# Walking along a binder for L-2,4-diaminobutyric acid acetyltransferase

The target is L-2,4-diaminobutyric acid acetyltransferase from Campylobacterota.

Target sequence: MNEDIQLVNPTKGDAKSIYNLIKNSKPLDLNSQYLYLLQTTYFSDTCLIAKHNYKVIGFVSGFIHPKDENIFFVWQVAVDSSYRGQNIAFKMLKELFSKDTLSNIKYIHTTISPSNIASQKVFEKFANEFEFDKEISIFATKEDFDDAHEDELLYMMKPKVNIIKGL

Starting binder, the first working design: VSSSDDGMTSAEQLAELEKFKSKLESGKYSVVSYNIYSAQLLRYLRKNGYEELAAEFEALKSTEDGARVMARIIQEAKEAAQ

Computed backbone of the complex, before any changes:
């Protein structure tokens, strides 16, 4: 569509733009440039970018849980501040989970800090819109970090029962 | 921007219906993606007064029947989009 926001897999050339997007996306932790190089190459099938006029304006990273192929873990979700209010994070998550290459996933996990209200709202809207149940537990406590850090909460989402019999 | 309707044009809505039908035909969907598309579909059908088609979709017993029901839904959407 000419409006123009494209949702696509990242490529290696996007890594620097993604790094800069995350750098400007408080309260997200900024990771090394090397991680974003890995995410745009080896992990590109489990990540997604939003582009507008060739500019990276959104990024979702994640992976299939290495010990349980039924679980997809969402790592980071970021949208350029100039593009907020256009539901882009929600659209990126929908597109990501709709990929044919993710045909074995049954559950969505993510970790969210209590202070990250924006991420909480995105995942709450996603669960409500698409009929997911949400369970919250503690992933890590502040004692698991050397520096001052809040607890990290594990959000576990699974579809409500609406599956065709015989899946 | 969205809530349940999310402001799709008729063309965008038809594309979403075709995508879901294609996934049902190919079997290339997960429990997660099936739930996304079925929730979206049922909301669309009920908002537009297609209660019988919504009930028919909820009563599905096979993916073959799902694709057939989707073909009927797509035809209704095409006629409504004139």
């Amino acid at each position: 569509m000419n409006e123009d926001i494209q949702l696509v897999n990242p490529t290696k050339g996007d890594a620097k733009s993604i790094y800069n997007l995350i750098k400007n996306s408080k309260p997200l932790d900024l990771n090394s440039q090397y991680l974003y190089l890995l995410q745009t190459t080896y992990f590109s099938d489990t990540c997604l970018i939003a582009k507008h006029n060739y500019k990276v304006i959104g990024f979702v990273s994640g992976f299939i849980h290495p010990k349980d192929e039924n679980i997809f873990f969402v790592w980071q979700v970021a949208v350029d501040s100039s593009y907020r209010g256009q539901n882009i994070a929600f659209k990126m998550l929908k597109e990501l989970f709709s990929k044919d290459t993710l045909s074995n996933i049954k559950y969505i996990h993510t970790t969210i800090s209590p202070s990250n209200i924006a991420s909480q709202k995105v995942f709450e809207k996603f669960a409500n819109e698409f009929e997911f149940d949400k369970e919250i537990s503690i992933f890590a406590t502040k004692e698991d970090f050397d520096d001052a850090h809040e607890d990290e909460l594990l959000y576990m989402m699974k579809p409500k029962v609406n599956i065709i019999k015989g899946l | 921007v969205s809530s349940s309707d999310d402001g799709m044009t008729s063309a965008e809505q038809l594309a979403e219906l075709e995508k879901f039908k294609s996934k049902l035909e190919s079997g290339k969907y997960s429990v997660v993606s099936y739930n996304i598309y079925s929730a979206q579909l049922l909301r669309y059908l009920r908002k537009n007064g297609y209660e019988e088609l919504a009930a028919e979709f909820e009563a599905l017993k096979s993916t073959e029947d799902g694709a057939r029901v989707m073909a009927r839904i797509i035809q209704e959407a095409k006629e409504a989009a004139q």

Every structure and every binding result below was computed by a model; none was measured in a laboratory.

## Helix 2 and the N-terminal loop

Step 1 combines p.Leu24Met in helix 1, p.Gln40Met in helix 2 and p.Ser62Ala in a loop. In the working design, Leu24 has no steady contact with the target, Gln40 hydrogen-bonds to target Lys94, and Ser62 only grazes target Ile164. Predicted affinity is essentially unchanged, so none of the three is carried forward. Met40 still rests against Lys94, and Ala62 grazes target Val161 and Ile163. Methionine cannot replace the lost hydrogen bond, but its contact with Lys94 may compensate.

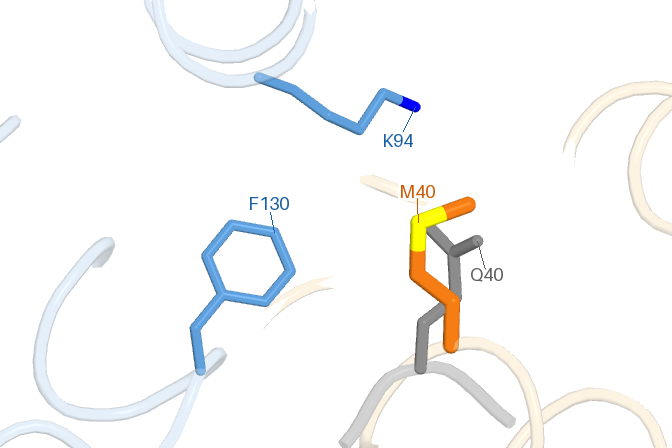
Binder mutation p.Gln40Met beside target Lys94 and Phe130, with the old side chain gray, the new one orange and the target's residues blue. The close-ups each come from a single predicted structure, whose polar contacts are dashed; only those that persist from model to model count as bonds in the text.

Step 2 takes the same working design and makes p.Ser4Ala and p.Asp6Ala, both in the N-terminal loop. Ser4 lightly brushes target Glu129, while Asp6 meets nothing steadily. The pair is predicted to be harmless, with no real gain, and the working design stays as it was. Neither alanine makes a steady contact, which fits a result that hardly moves.

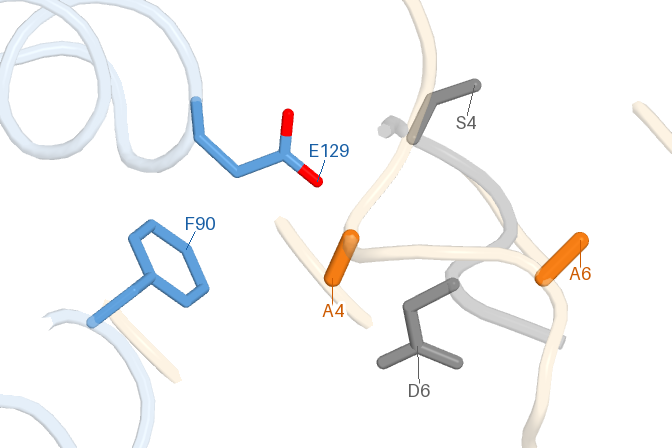
Binder mutations p.Ser4Ala and p.Asp6Ala near target Phe90 and Glu129.

## The loop into helix 2

Step 3 brings p.Lys28Gln, p.Tyr29Arg and p.Ser62Asp. Lys28 lies against target Asp100, Tyr29 brushes target Ser103, and Ser62 grazes Ile164. Predicted affinity is lower, and the three are dropped. Gln28 keeps its place by Asp100, Arg29 leans on Ile164, and Asp62 sits against Val161. One plausible factor is that glutamine has no positive charge to offer Asp100, though the three mutations cannot be separated.

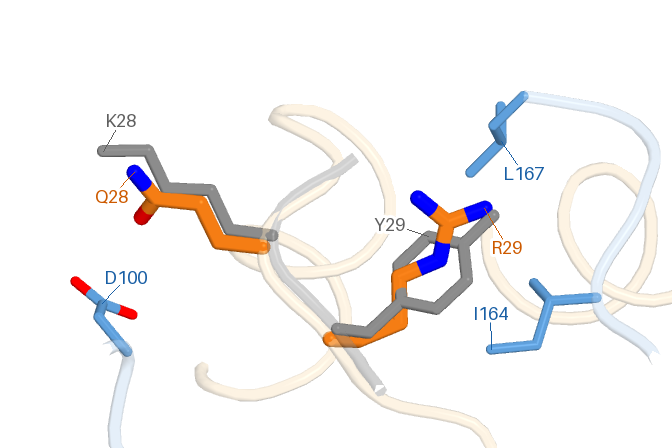
Binder mutations p.Tyr29Arg and p.Lys28Gln, with target Asp100, Ile164 and Leu167.

Step 4 tests p.Ser4Thr, p.Val32Pro and p.Ala39Gln. Val32, near the start of helix 2, nestles among target Phe97, Ile105, Lys106, Ile108 and Phe132. Ala39, further along, touches target Phe130 and Glu131, and Ser4 brushes Glu129. The model sees no meaningful difference, and the working design is kept. Pro32 holds all five of valine's contacts, Gln39 holds both of alanine's, and Thr4 has no steady contact. Proline is often tolerated in the first turn of a helix, which may be why it does no harm here.

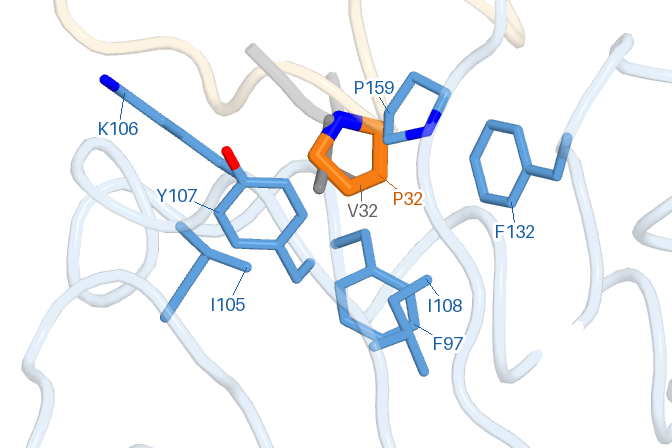
Binder mutation p.Val32Pro among target Phe97, Ile105, Lys106, Tyr107, Ile108, Phe132 and Pro159.

Step 5 swaps one positive side chain for another at two places: p.Lys19Arg in helix 1 and p.Lys28Arg in the loop. Lys19 forms a salt bridge with target Glu95, and Lys28 lies against Asp100. Predicted affinity barely shifts, so both lysines remain. Arg19 keeps the salt bridge, and Arg28 adds one to Asp100. Since the charge is the same at both positions, a similar result is unsurprising.

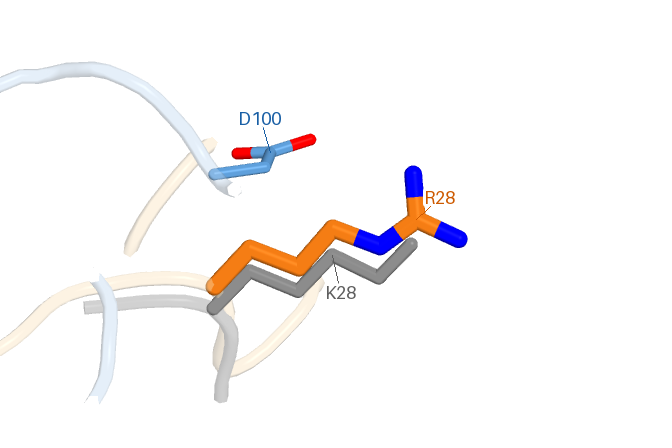
Binder mutation p.Lys28Arg facing target Asp100.

## Position 40 together with the N-terminal loop

Step 6 joins mutations already met: p.Ser4Ala, p.Asp6Ala and p.Gln40Met. As before, Ser4 brushes Glu129, Asp6 is free, and Gln40 hydrogen-bonds to Lys94. Predicted affinity is higher, and all three enter the working design. Ala4 now sits against Glu129 and Phe130, Ala6 grazes target Asn87, and Met40 touches both Lys94 and Phe130. Greasy side chains near Phe130 probably contribute. The alanine pair changed little alone, and Met40 changed little in other company, so the gain belongs to the set.

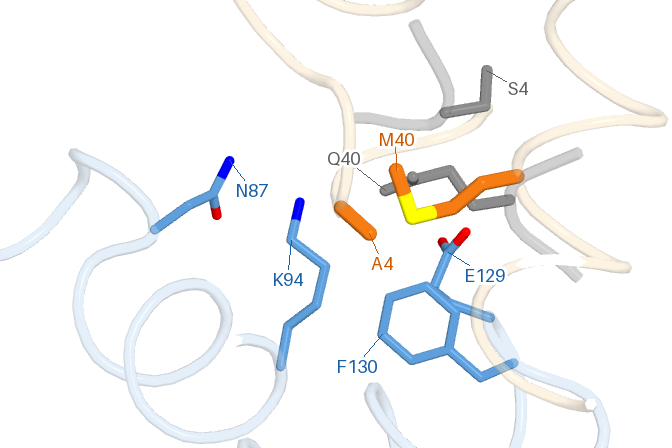
Binder mutations p.Ser4Ala and p.Gln40Met near target Asn87, Lys94, Glu129 and Phe130, with the old binder laid onto the new pose.

## Both ends of helix 2

Step 7 makes p.Gly27Phe, p.Tyr29Gln and p.Asn35Leu. Gly27 grazes target Lys165. Tyr29 rests on that lysine and hydrogen-bonds to it through its own backbone. Asn35 uses its side chain to hydrogen-bond to the backbone of Phe130, Glu131 and Val161, and also lies against Pro159 and Val161. Predicted affinity is much lower, and the working design is unchanged. The model finds no placement it trusts, so no new contacts can be read. Glycine allows backbone shapes that phenylalanine does not, which may be part of the trouble.

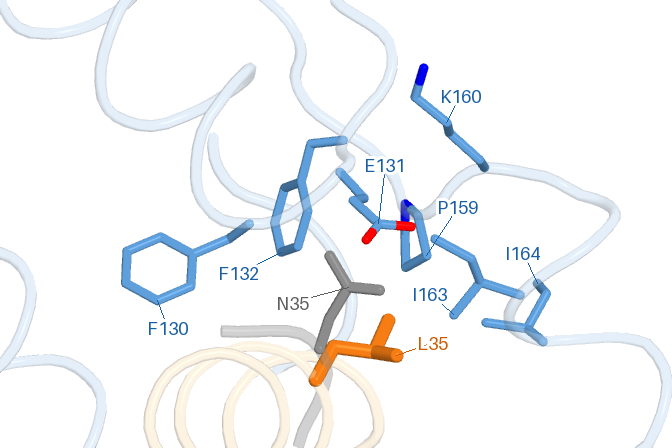
Binder mutation p.Asn35Leu near target Phe130, Glu131, Phe132, Pro159, Lys160, Ile163 and Ile164.

Step 8 introduces p.Lys19Asn, p.Ser30Arg and p.Val32Ala. Lys19 pairs with Glu95, Ser30 sits against Ser103 and Ile105, and Val32 fills its greasy patch around Phe97 and Phe132. Together they are predicted to be very harmful, and they are set aside. Again the pose is too uncertain to interpret. Alanine is smaller than valine and would fill less of that patch, but the other two mutations may matter as much.

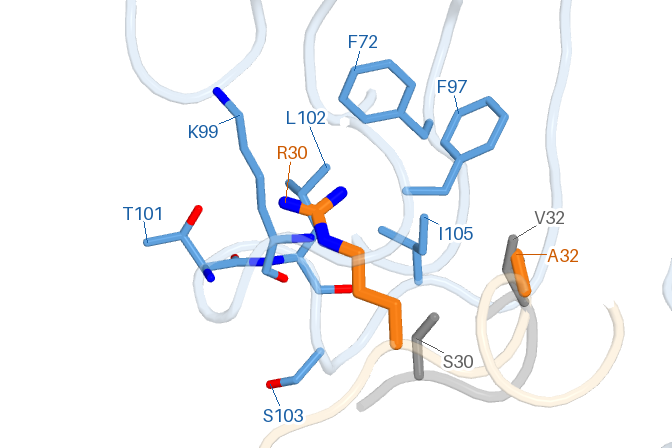
Binder mutations p.Val32Ala and p.Ser30Arg near target Phe72, Phe97, Lys99, Thr101, Leu102, Ser103 and Ile105, with the variant laid onto the earlier design's pose.

Step 9 pairs p.Val1Ile with p.Arg43Ala. Val1 grazes Glu129. Arg43, in helix 2, forms a salt bridge with Glu129 and hydrogen-bonds to its backbone through the side chain. Predicted affinity is lower, so Val1 and Arg43 stay. Neither new residue has a steady contact, and Ser3 loses its backbone hydrogen bond to Asn87. Alanine carries no charge to answer Glu129, which probably costs something.

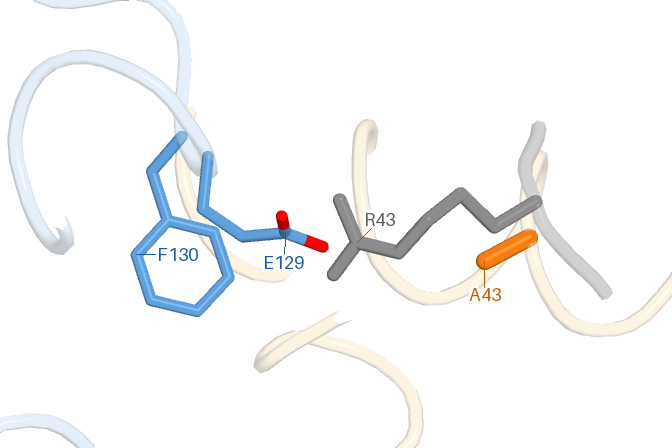
Binder mutation p.Arg43Ala by target Glu129 and Phe130.

## The charged face of helix 1 and the loop after it

Step 10 changes three polar residues: p.Ser3Asn, p.Lys23Asn and p.Ser30Lys. Ser3 hydrogen-bonds to Asn87 and Glu129 through its backbone, and to Glu129 through its side chain as well. Lys23 forms a salt bridge with Asp100, lies against target Ser98 and hydrogen-bonds to that serine's backbone. Ser30 touches Ser103 and Ile105. The set is predicted to be very harmful, and nothing is kept. Asn3 and Asn23 touch nothing steadily, Lys30 merely grazes Ser103 and Leu167, and Ala4 and Glu16 lose their contacts too. Asparagine is neutral, so the salt bridge to Asp100 cannot survive, a likely part of the loss.

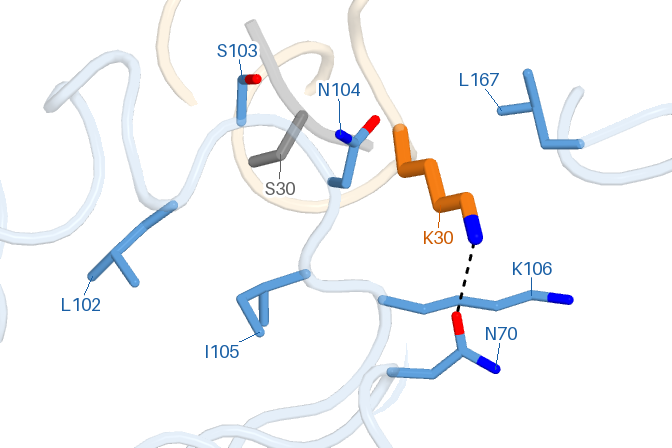
Binder mutation p.Ser30Lys near target Asn70, Leu102, Ser103, Asn104, Ile105, Lys106 and Leu167.

Step 11 stays in helix 1 with p.Glu16Lys and p.Lys23Met. Glu16 forms a salt bridge with Lys94, and Lys23 holds Ser98 and Asp100 as described. Predicted affinity drops a long way, and both original residues remain. There is no reliable pose to examine. Lys16 would bring a positive charge toward the positive Lys94, and Met23 would give up its charge opposite Asp100; either could hurt.

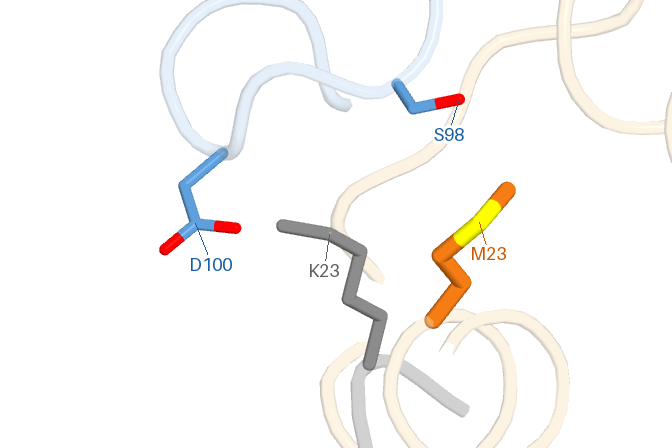
Binder mutation p.Lys23Met by target Ser98 and Asp100, with the variant laid onto the earlier design's pose.

Step 12 covers two loops with p.Ala4Asn, p.Gly27Ala and p.Lys28Phe. Ala4 sits against Glu129 and Phe130, Gly27 grazes Lys165, and Lys28 lies by Asp100. This trio is predicted to be very harmful, and the working design stands. The model cannot place the complex with confidence. Phenylalanine has no charge to offer Asp100, which may explain part of the fall, but the mutations are not tested apart.

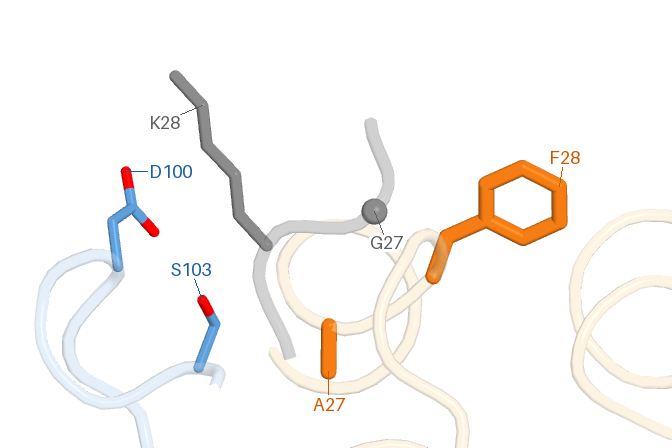
Binder mutations p.Lys28Phe and p.Gly27Ala near target Asp100 and Ser103, with the variant laid onto the earlier design's pose.

## Position 35 and its neighbors

Step 13 makes p.Asn35Thr and p.Ser62Ala. Asn35 still has its side-chain hydrogen bonds to the backbone of Phe130, Glu131 and Val161, and Ser62 grazes Val161. Predicted affinity is higher, and both mutations join the working design. Thr35 gives up those hydrogen bonds and rests on Phe132 and Pro159, while Ala62 grazes Val161, Asn162 and Ile163. Threonine's methyl group may suit this greasy spot. The contacts do not fully explain the gain, and the two mutations are not separated.

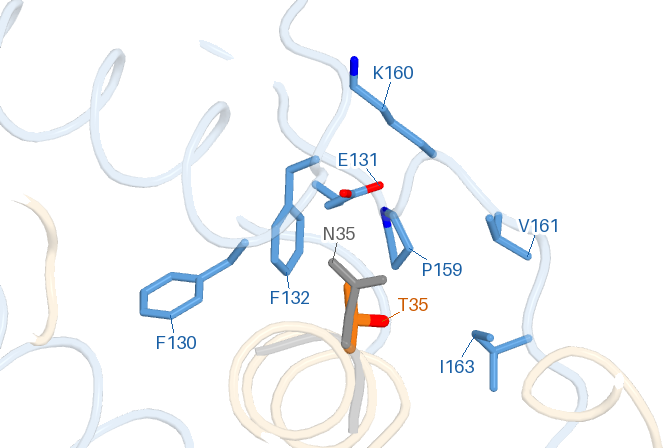
Binder mutation p.Asn35Thr near target Phe130, Glu131, Phe132, Pro159, Lys160, Val161 and Ile163.

Step 14 alters helix 2 with p.Ser33Arg and p.Tyr37His. Ser33 brushes Phe97 and Ser98, and Tyr37 lies against Lys94. Predicted affinity is lower, and the pair is rejected. Arg33 gains a hydrogen bond to Ser98, but His37 has no steady contact, and Ser2, Lys23 and Lys28 each lose one. Histidine is smaller than tyrosine, which may be why Lys94 is left uncovered.

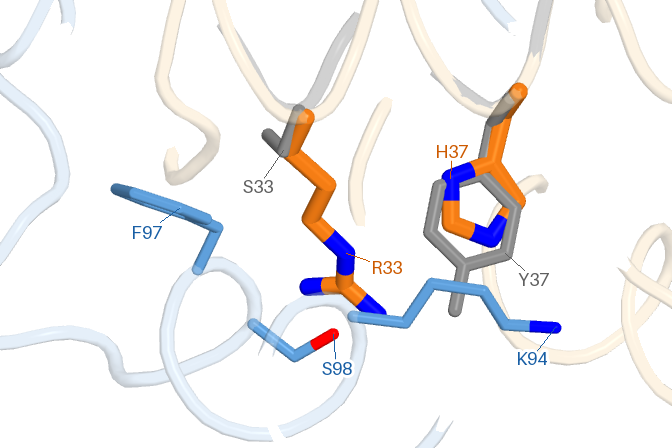
Binder mutations p.Ser33Arg and p.Tyr37His beside target Lys94, Phe97 and Ser98.

Step 15 combines p.Ser2Ala, p.Lys19Pro and p.Ser30Glu. Ser2 hydrogen-bonds to target Lys125 through both backbone and side chain, Lys19 pairs with Glu95, and Ser30 touches Ser103 and Ile105. Predicted affinity is much lower, and all three are discarded. No dependable pose emerges. Unlike position 32, position 19 lies well inside its helix, where proline tends to disrupt the fold, so Pro19 is a reasonable suspect.

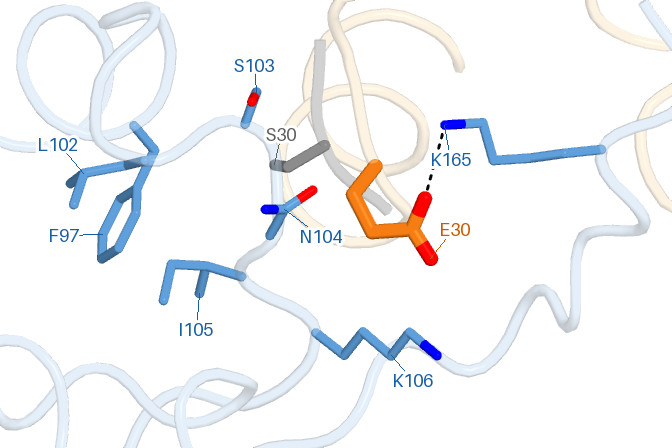
Binder mutation p.Ser30Glu near target Phe97, Leu102, Ser103, Asn104, Ile105, Lys106 and Lys165.

Step 16 tries gentler changes nearby: p.Gly27Ser, p.Ser30Asn and p.Val32Ile. Gly27 grazes Ser103 and Lys165, Ser30 touches Ser103 and Ile105, and Val32 sits in its greasy patch. The combination is predicted to be harmful, and it is not adopted. Asn30 hydrogen-bonds to the backbone of Phe97 but leaves Ile105, and Ile32 keeps valine's contacts and adds Pro159. Meanwhile, Ser2 and Ser3 lose their hydrogen bonds to Lys125 and Asn87. With contacts both won and lost, the cause is unclear.

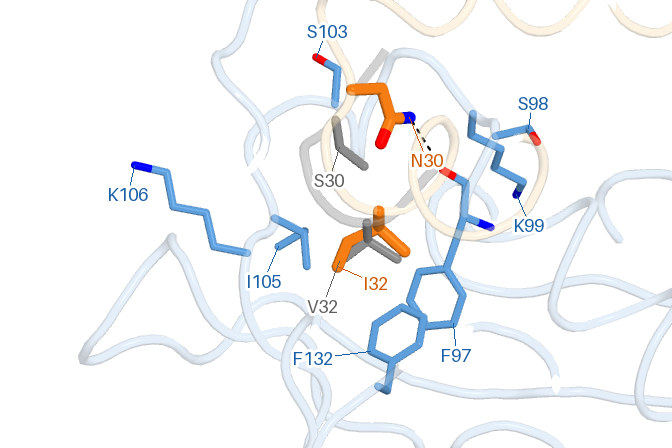
Binder mutations p.Val32Ile and p.Ser30Asn near target Phe97, Ser98, Lys99, Ser103, Ile105, Lys106 and Phe132.

## Positions in helices 1, 3 and 4

Step 17 makes p.Leu24Met in helix 1 and p.Ala77Leu in helix 4. Neither old residue touches the target steadily. Predicted affinity stays about level, and the working design does not change. The new residues have no steady contact either, although Ser2 and Ser3 rearrange their hydrogen bonds with Lys125 and Glu129. Swapping one greasy residue for another away from the target would be expected to matter little.

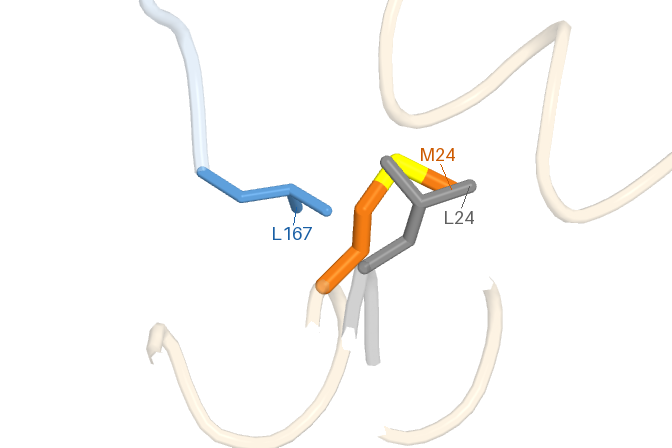
Binder mutation p.Leu24Met, with target Leu167.

Step 18 repeats those two and adds p.Leu53Gln in helix 3, where Leu53 also lacks a steady target contact. The trio is predicted to be harmless but no improvement, so it is not carried forward. Met24 now grazes Leu167, while Gln53 and Leu77 stay clear of the target. Small shifts near Ser2 and Ala62 leave the overall prediction level.

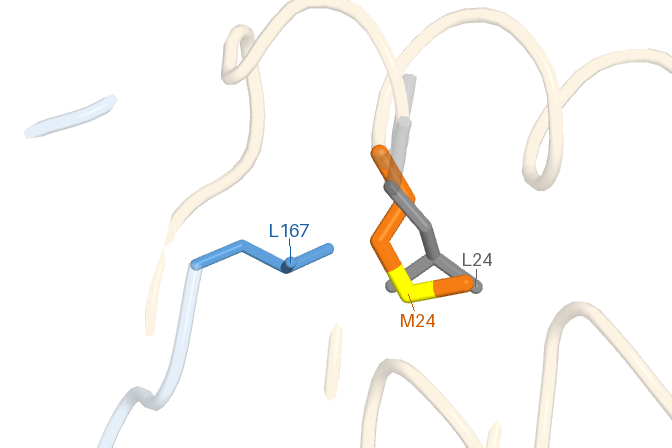
Binder mutation p.Leu24Met, with target Leu167.

## The final design

The best design is the one reached at step 13. It carries p.Ser4Ala, p.Asp6Ala, p.Asn35Thr, p.Gln40Met and p.Ser62Ala, and its predicted affinity is much higher than that of the starting binder.

Final binder: VSSADAGMTSAEQLAELEKFKSKLESGKYSVVSYTIYSAMLLRYLRKNGYEELAAEFEALKATEDGARVMARIIQEAKEAAQ

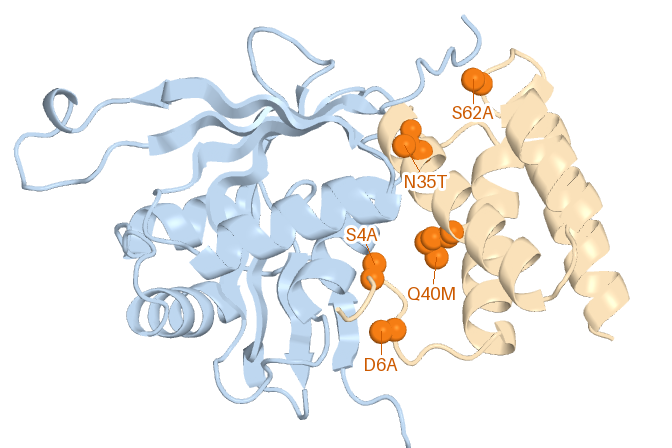
The whole final complex, with the target pale blue, the binder pale orange and the side chains that differ from the start shown as orange spheres.

## What this target wants from a binder

The predictions favor a greasy center on helix 2. Val32 and Ile36 sit among target Phe97, Phe132 and their neighbors. Ile36 is never varied. At position 32, proline is harmless in its set, while alanine and isoleucine appear only in sets that lose. Met40 and Thr35 extend this surface toward Phe130, Phe132 and Pro159, though each arrives with other mutations.

Around that center, the predictions favor matched charges: Glu16 for Lys94, Lys19 for Glu95, Lys23 and Lys28 for Asp100, and Arg43 for Glu129. Arginine serves as well as lysine at 19 and 28. Every set that removes or reverses one of these charges scores lower, though always alongside another mutation.

The loops seem to want restraint. Replacements at Gly27, Tyr29 and Ser30 occur only in losing sets, so keeping glycine, tyrosine and a small serine is the cautious choice. In the N-terminal loop, alanine at position 4 fits the better designs, and the hydrogen bonds of Ser2 and Ser3 look worth preserving. Asp5 sits near the like-charged Glu129, a possible weak point that is never tested directly.

What to avoid, on this evidence, is a neutral residue where a charge is paired, a proline deep in helix 1, or extra bulk in the loop before helix 2. Positions 24, 53 and 77 offer little leverage in the changes tried.